Mutating a minibinder against a Terribacillus DUF3885 protein

The target is a DUF3885 domain-containing protein from Terribacillus, and the sequence used here may be a single domain of it.

Target sequence: MHFSITQLDLFDSDSTIYFQAPASHRLRIATSHFEDHSNLPILRDFVHSIFSVNTHISMTGFIGYYIGSKRIWDRQYLKNSIKLSNWTETYVHDEEGGRYIYMTVKNITTENVNALCKQTAQGRKCSSLMFYTEDRVFQISADVFDLVMTDERQLSNLCTKFYPWIDTYYPNIKTM

The starting design is a minibinder of 63 residues: EIVIDVTDEDGNVYRYTFPKIYVDDDGDIEYDKDYEVTAPGAFSRKVRKLLFRALYEVAKELS

The predicted pose of the binder on its target:
Amino acid sequence: MHFSITQLDLFDSDSTIYFQAPASHRLRIATSHFEDHSNLPILRDFVHSIFSVNTHISMTGFIGYYIGSKRIWDRQYLKNSIKLSNWTETYVHDEEGGRYIYMTVKNITTENVNALCKQTAQGRKCSSLMFYTEDRVFQISADVFDLVMTDERQLSNLCTKFYPWIDTYYPNIKTM
Amino acid sequence: EIVIDVTDEDGNVYRYTFPKIYVDDDGDIEYDKDYEVTAPGAFSRKVRKLLFRALYEVAKELS
Repeated sequence: MHFSITQLDLFDSDSTIYFQAPASHRLRIATSHFEDHSNLPILRDFVHSIFSVNTHISMTGFIGYYIGSKRIWDRQYLKNSIKLSNWTETYVHDEEGGRYIYMTVKNITTENVNALCKQTAQGRKCSSLMFYTEDRVFQISADVFDLVMTDERQLSNLCTKFYPWIDTYYPNIKTM
Repeated sequence: EIVIDVTDEDGNVYRYTFPKIYVDDDGDIEYDKDYEVTAPGAFSRKVRKLLFRALYEVAKELS
């Protein structure tokens, strides 16, 4: 096995985790499937298949941006879903002198992940949230849920289980 | 309400409609979570950086 999630750059502004991983280590599901409330049990099953109830999950999320000394917050999507305490901030400089602000929180529950997925699908969009353990990264974006796993066999099992929902468009074309 | 249009380098236009934009007690720029957007890609970090620069300019007029 030559791929590991430790090879991912979570702060890459040009390439999401999905495009950084080999095809056998990644899957993507469109969030739009879960605008339909009848599909929410499938979403819950998916999240719990990624993270069992007692899994220690870390979350890293984009929450703002600096221009000079002025801070612009983009964190309101978190206020009603997660009680934020004991977090760390990471600053990622861009080429134009600004800084992206990321927040990392440990001990996120599987139920927190499910709630944020539901929020994103139901129209309360997130900028970008990544949930991870030592062997997998799950990313919530406005349009897609992306999963990357070190273990190919476990990823393949999830692809089989959730086959009707998996996006098979790539690897060839990036579209808006 | 405040409407902000940003245009990326490919000419795509993204419209953001904010019920309210304000500067909080710490001097940080905030906005209501109930804003609306009209185009795909409005949530990418690249496009949002364009928005943040526009918000910075709007906030200077508010203070």

The site includes a target strand running from K70 to W73, followed by D74, R75 and Q76. Target F62, Y65, I67 and I72 offer nonpolar surface, while nearby loops carry the acidic D14, D94, E95 and E96, as well as K125 and S127. The starting binder meets this site mainly through its fourth strand and its helix.

Every structure, contact and outcome described here is a computational estimate, not a measurement. Each candidate is made from the best design so far, called the parent sequence, and is compared with it.

1. The first candidate combines Y14K, F43V and F52D. Binder Y14, on the second strand, has no lasting contact with the target. F43, in a loop, lies against target K125, and the helix residue F52 sits among target F62, Y65, I72 and D74. Predicted binding is far weaker, and the mutations are dropped. No reliable bound arrangement emerges. A plausible cause is that F52D puts a negative charge against nonpolar residues and target D74, though its effect cannot be separated from the other two.

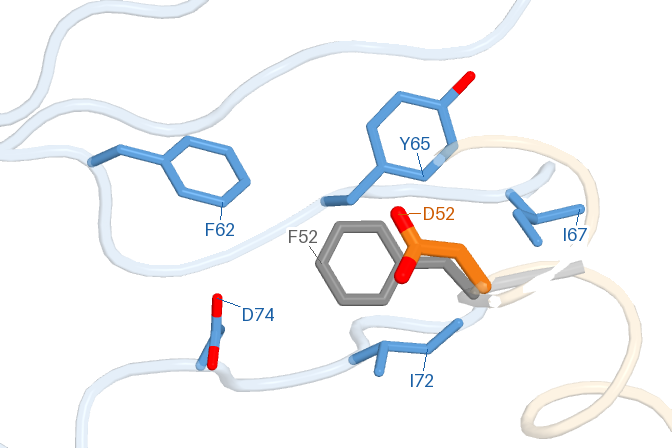
F52D, with the candidate laid onto the parent's pose, showing the old side chain in gray, the new one in orange and target F62, Y65, I67, I72 and D74 in blue. The close-ups each come from a single predicted structure, whose polar contacts are dashed; a bond that most other predictions lack is treated as absent in the text.

2. Next come D28W, R45D and F52Y. On the binder's fourth strand, D28 forms a salt bridge with target R71 and a hydrogen bond with W73. In the helix, R45 touches target S13 and Y100 and hydrogen-bonds to Y102, while F52 occupies the patch just described. The set is predicted to destabilize the complex greatly and is discarded. The binder cannot be placed with confidence. Removing a salt bridge and reversing a charge could both contribute, but no single mutation can be blamed.

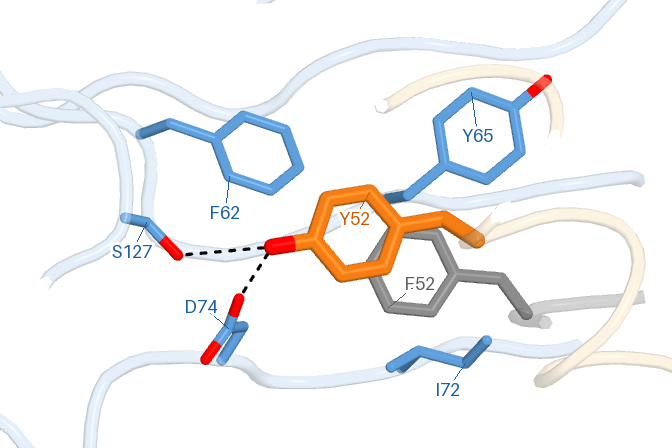
F52Y beside target F62, Y65, I72, D74 and S127.

3. This candidate pairs K49R with F52Y, both in the helix. Binder K49 rests on target Y65 and forms salt bridges with D94 and E96, a turn away from where F52 meets target F62, Y65, I72 and D74. Computed binding goes up, and this becomes the parent sequence. R49 lies against target Y65 and E96 and pairs with D94 and E95. Y52 keeps the old ring contacts and adds a hydrogen bond to target D74. Elsewhere, binder R45 gains a hydrogen bond to the target F11 backbone, and E30 loses one to Q76. Arginine's broad charged group probably suits the acidic loop, and tyrosine adds a donor without giving up the ring, but either or both could explain the gain.

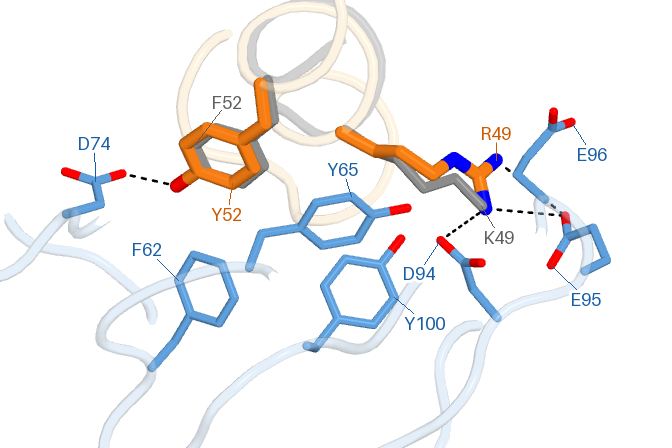
F52Y and K49R with target F62, Y65, D74, D94, E95, E96 and Y100.

4. K33A shortens a binder loop lysine that only grazes target Q76. The candidate is a poorer predicted binder, so the parent stays. A33 settles against Q76, and contacts shift elsewhere. Binder E30 regains its hydrogen bond to target Q76, for example, while binder D34 loses a salt bridge to target R124 and Y31 comes away from Q76. With both gains and losses, the contacts give no clear explanation.

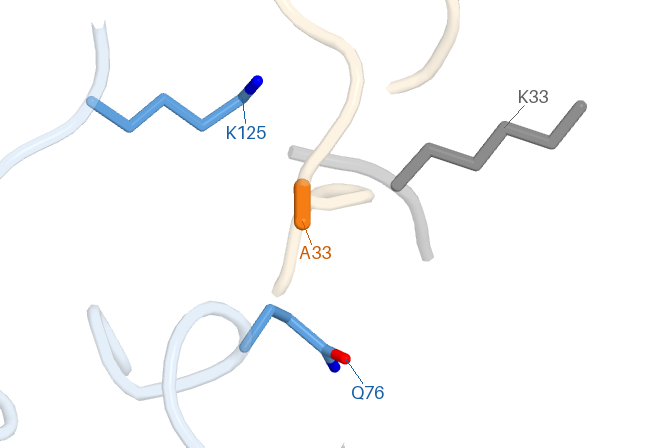
K33A near target Q76 and K125.

5. K33A now appears with V37T and Y56D. Binder K33 brushes target Q76, the loop residue V37 has no consistent partner, and Y56 in the helix leans on target I67 and K70. The combination is expected to enhance affinity, and all three mutations are carried forward. A33 contacts target Q76 and Y77, T37 just reaches K125, and D56 keeps the I67 contact while forming a salt bridge with K70. That charge pair is an attractive explanation, given that K33A alone is unfavorable, but Y56D is not tested by itself.

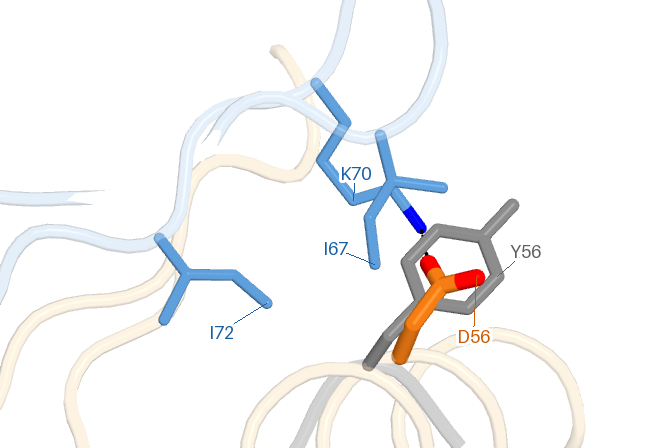
Y56D alongside target I67, K70 and I72.

6. V3T introduces a hydroxyl on the binder's first strand, where valine makes no regular contact with the target. Predicted binding is essentially unchanged, and the parent keeps V3. Threonine finds no partner either, and its similar size and branching probably let it sit in the strand much as valine does.

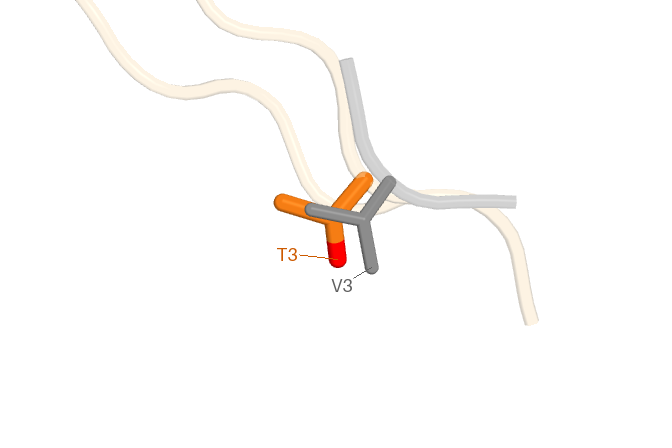
V3T, with no target residue close enough to be drawn.

7. D28E, E30Q and R49G alter the fourth strand and the helix together. Binder D28 engages the backbone and charge of target R71. E30 pairs with target R75 and touches W73 and Q76, while R49 reaches Y65, Y100 and the acidic D94, E95 and E96. Computed binding falls sharply, and the candidate is set aside. There is no dependable model of its complex. Losing the charges at binder positions 30 and 49 is a likely reason, although lengthening D28 may matter too.

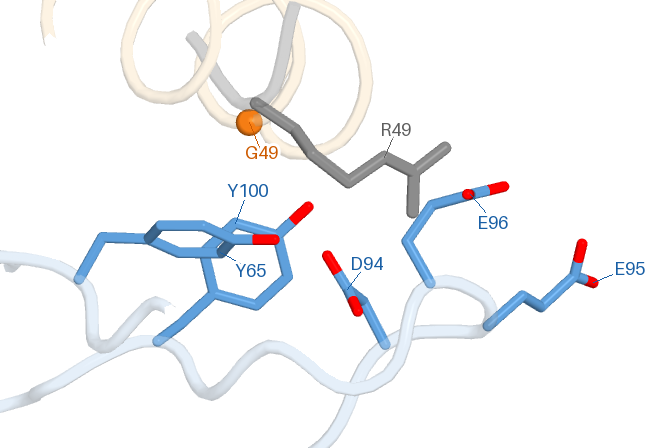
R49G with target Y65, D94, E95, E96 and Y100.

8. Y52W enlarges the binder ring that sits among target F62, Y65 and I72 and hydrogen-bonds to D74. This is expected to reduce affinity substantially, so tyrosine remains. W52 still touches target F62, Y65 and I72 and now reaches Y100, but it loses its contacts with D74. The patch seems to prefer a smaller ring that can meet both the nonpolar surface and the aspartate.

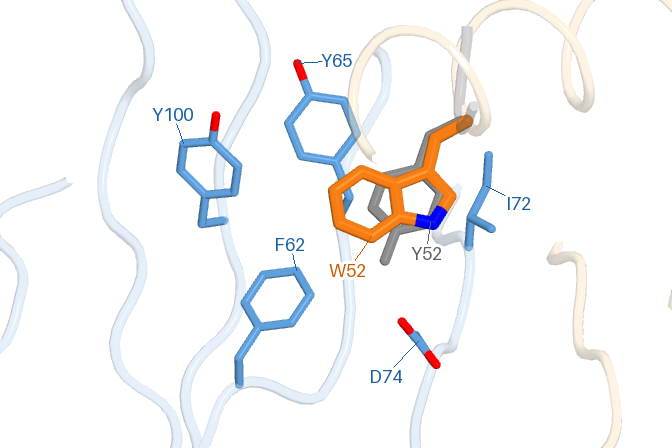
Y52W among target F62, Y65, I72, D74 and Y100.

9. F43I changes a binder loop residue that, in the current parent, lies against target F62, S127 and S128. Predicted binding is weaker, and the mutation is not kept. I43 makes no sustained target contact. Binder R48 gains contact with target F62 but loses its hydrogen bond to S127, and binder R53 loses one to target Y65. A side chain that branches close to the backbone may constrain this loop and disturb the adjoining helix.

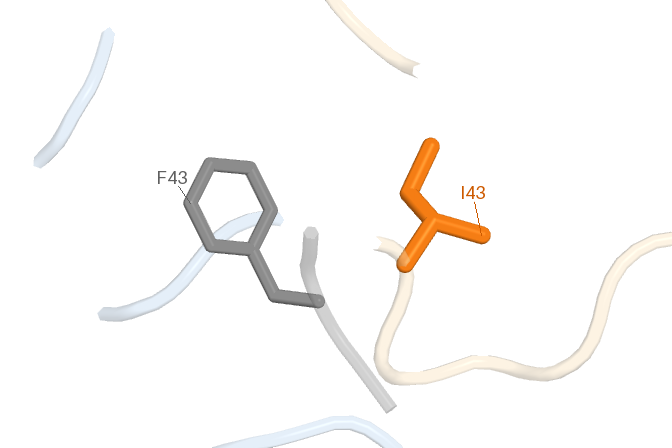
F43I, with the old binder laid onto the new pose and no target residue near enough to be drawn.

10. I29W places tryptophan on the fourth strand, where binder I29 touches target I72 and makes backbone hydrogen bonds with R71 and W73. The result is a much poorer predicted binder, and I29 stays. W29 shows the same contacts, so they do not explain the drop. The bulky ring may be hard to accommodate where the strands pair.

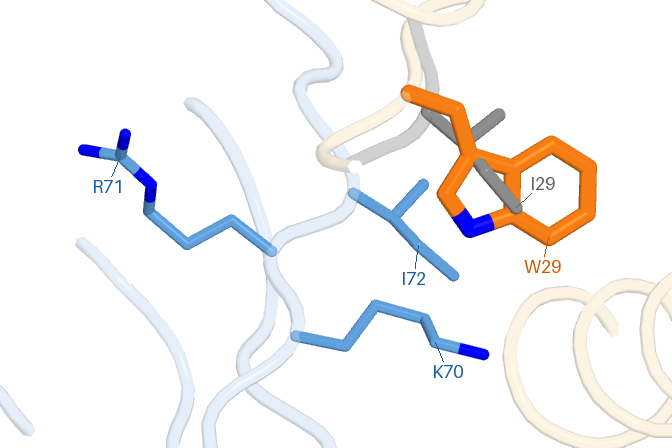
I29W next to target K70, R71 and I72.

11. Y52K puts a flexible, positive side chain in place of the tyrosine that contacts target F62, Y65, I72 and D74. It is predicted to destabilize the complex severely, leaving the parent unchanged. No trustworthy binding position is found. Lysine could in principle pair with target D74, but it probably cannot replace a flat ring on the surrounding nonpolar surface.

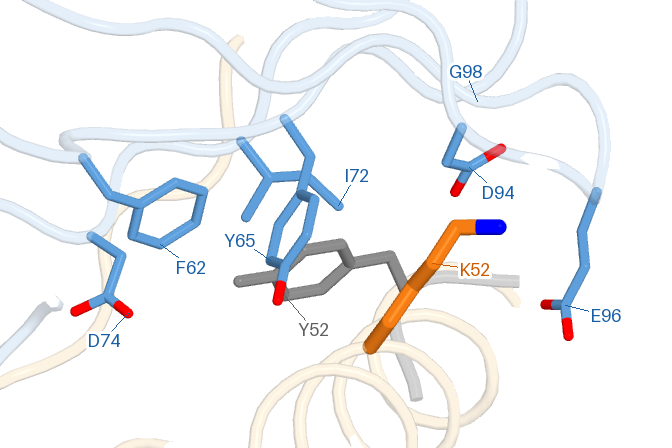
Y52K with target F62, Y65, I72, D74, D94, E96 and G98.

12. R53Y replaces a helix arginine that hydrogen-bonds to target Y65 and engages both the backbone and charge of E96. Computed binding holds about level, and the parent retains R53. Y53 rests against target Y65 and I67, while binder R49 loses its salt bridge with E96. The new ring packing may roughly repay the lost polar contacts.

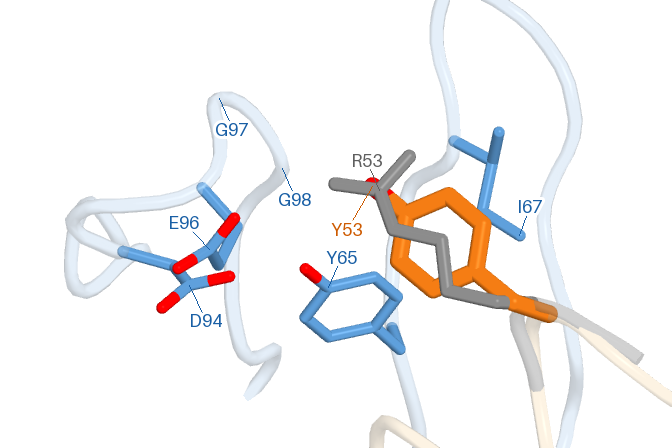
R53Y near target Y65, I67, D94, E96, G97 and G98.

13. Y31N changes the loop just after the fourth strand, where binder Y31 lies against target D74 and hydrogen-bonds to it. Predicted binding is much weaker, so Y31 is retained. N31 only skims target W73 and Q76, and binder E30 loses its packing against Q76. Asparagine can form hydrogen bonds, but it is apparently too short to reach D74 from here.

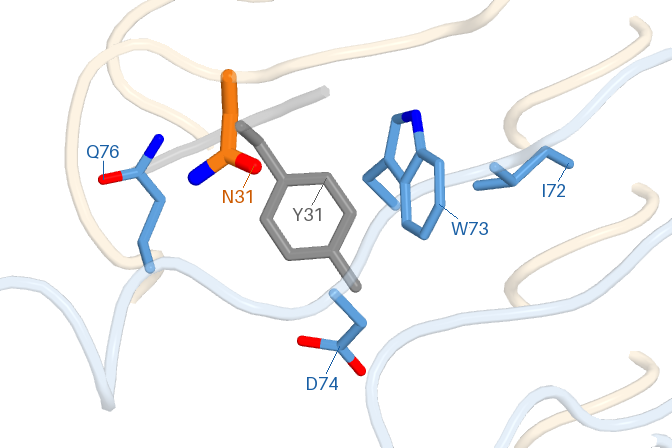
Y31N beside target I72, W73, D74 and Q76.

14. Y35Q and E36N modify neighboring binder loop residues. Y35 rests on target K125, which E36 touches only lightly. The pair is expected to reduce affinity greatly and is not adopted. The binder's placement becomes too uncertain to assign contacts. Losing a ring against the lysine's hydrocarbon chain, or a negative charge near its tip, could be responsible, as could a change in loop shape.

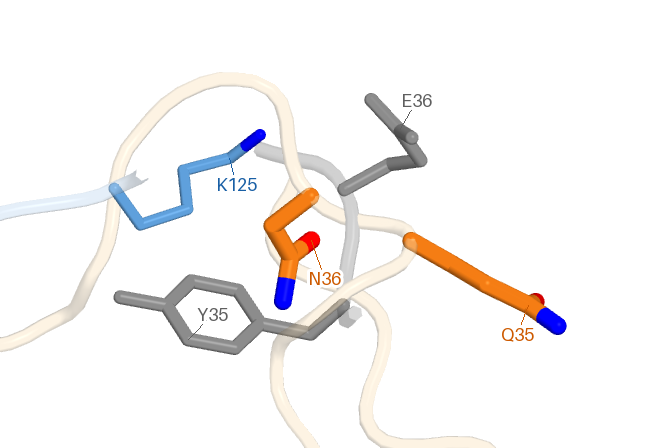
Y35Q and E36N near target K125, with the candidate laid onto the parent's pose.

15. F43G removes the binder side chain that contacts target F62, S127 and S128. The mutation is predicted to stabilize the complex and joins the parent sequence. G43 has no persistent target contact, but binder R48 now sits against target S127, and binder R53 against target I67. Isoleucine and glycine both give up the ring's contacts, with opposite outcomes. Glycine's small size or backbone freedom may therefore be what helps, perhaps by letting the helix settle more closely.

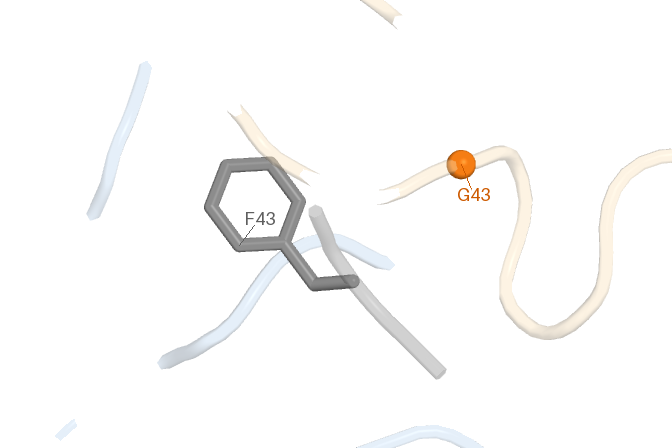
F43G, with the old binder laid onto the new pose and no target residue within drawing range.

16. A33W is combined with R48H. Binder A33 now touches target K125. In the helix, R48 forms a salt bridge with target D74 and hydrogen-bonds to S127 and the C126 backbone. Computed binding goes down steeply, and neither mutation is kept. W33 contacts target Q76, Y77 and R124, but H48 scarcely reaches D74. Binder Y52 also loses its packing against D74, and R53 its hydrogen bond to target Y65. Loss of the R48 network is a likely cause, though the tryptophan may contribute.

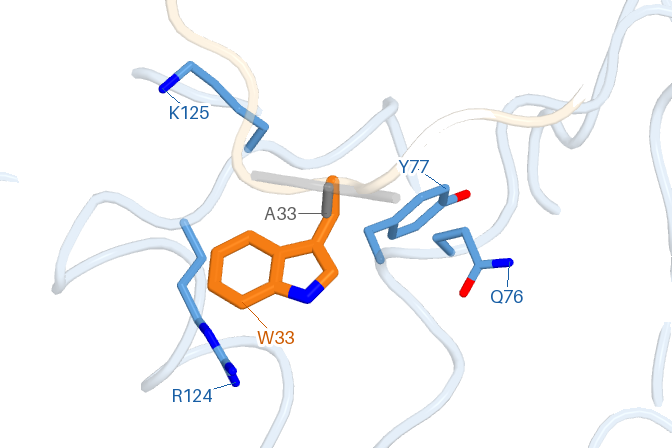
A33W with target Q76, Y77, R124 and K125.

The best design overall is candidate 15, which carries K33A, V37T, F43G, K49R, F52Y and Y56D. Its predicted binding is far stronger than that of the starting design, and its interface is modelled with confidence.

Final sequence: EIVIDVTDEDGNVYRYTFPKIYVDDDGDIEYDADYETTAPGAGSRKVRRLLYRALDEVAKELS

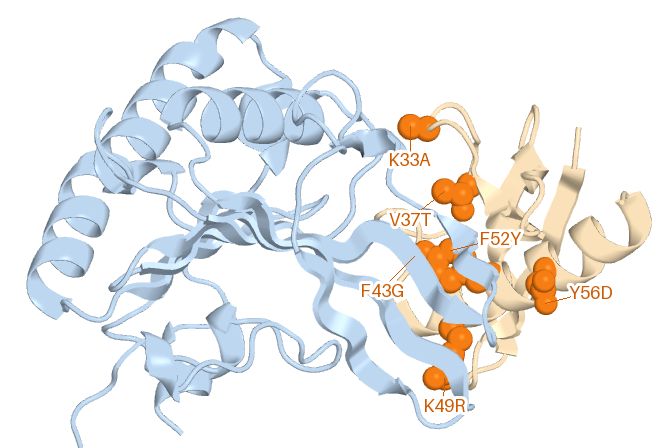
The whole final complex, with the target in pale blue, the binder in pale orange and side chains that differ from the start as orange spheres.

The predictions favor a binder that pairs a strand with the target backbone at R71 and W73. On that strand, binder position 29 prefers isoleucine to bulky tryptophan, and the acidic D28 and E30 face target R71 and R75. Binder Y31, R48 and Y52 converge on target D74, with Y52 also covering F62, Y65 and I72. Single mutations argue strongly against asparagine at 31 and against tryptophan or lysine at 52.

Around this center, the favored designs complement the target's polar surface: binder R45 lies by target Y100 and Y102, R49 by the acidic D94 to E96 loop, D56 by K70, and Y35 against K125. Support for these, and for D28, E30 and R48, comes from combined mutations and is less certain. Binder position 53 accepts arginine or tyrosine, while loop position 43 favors glycine over phenylalanine and disfavors isoleucine. Above all, the predictions advise against crowding the paired strand, stripping charges that match the target, or giving up the contacts around target D74.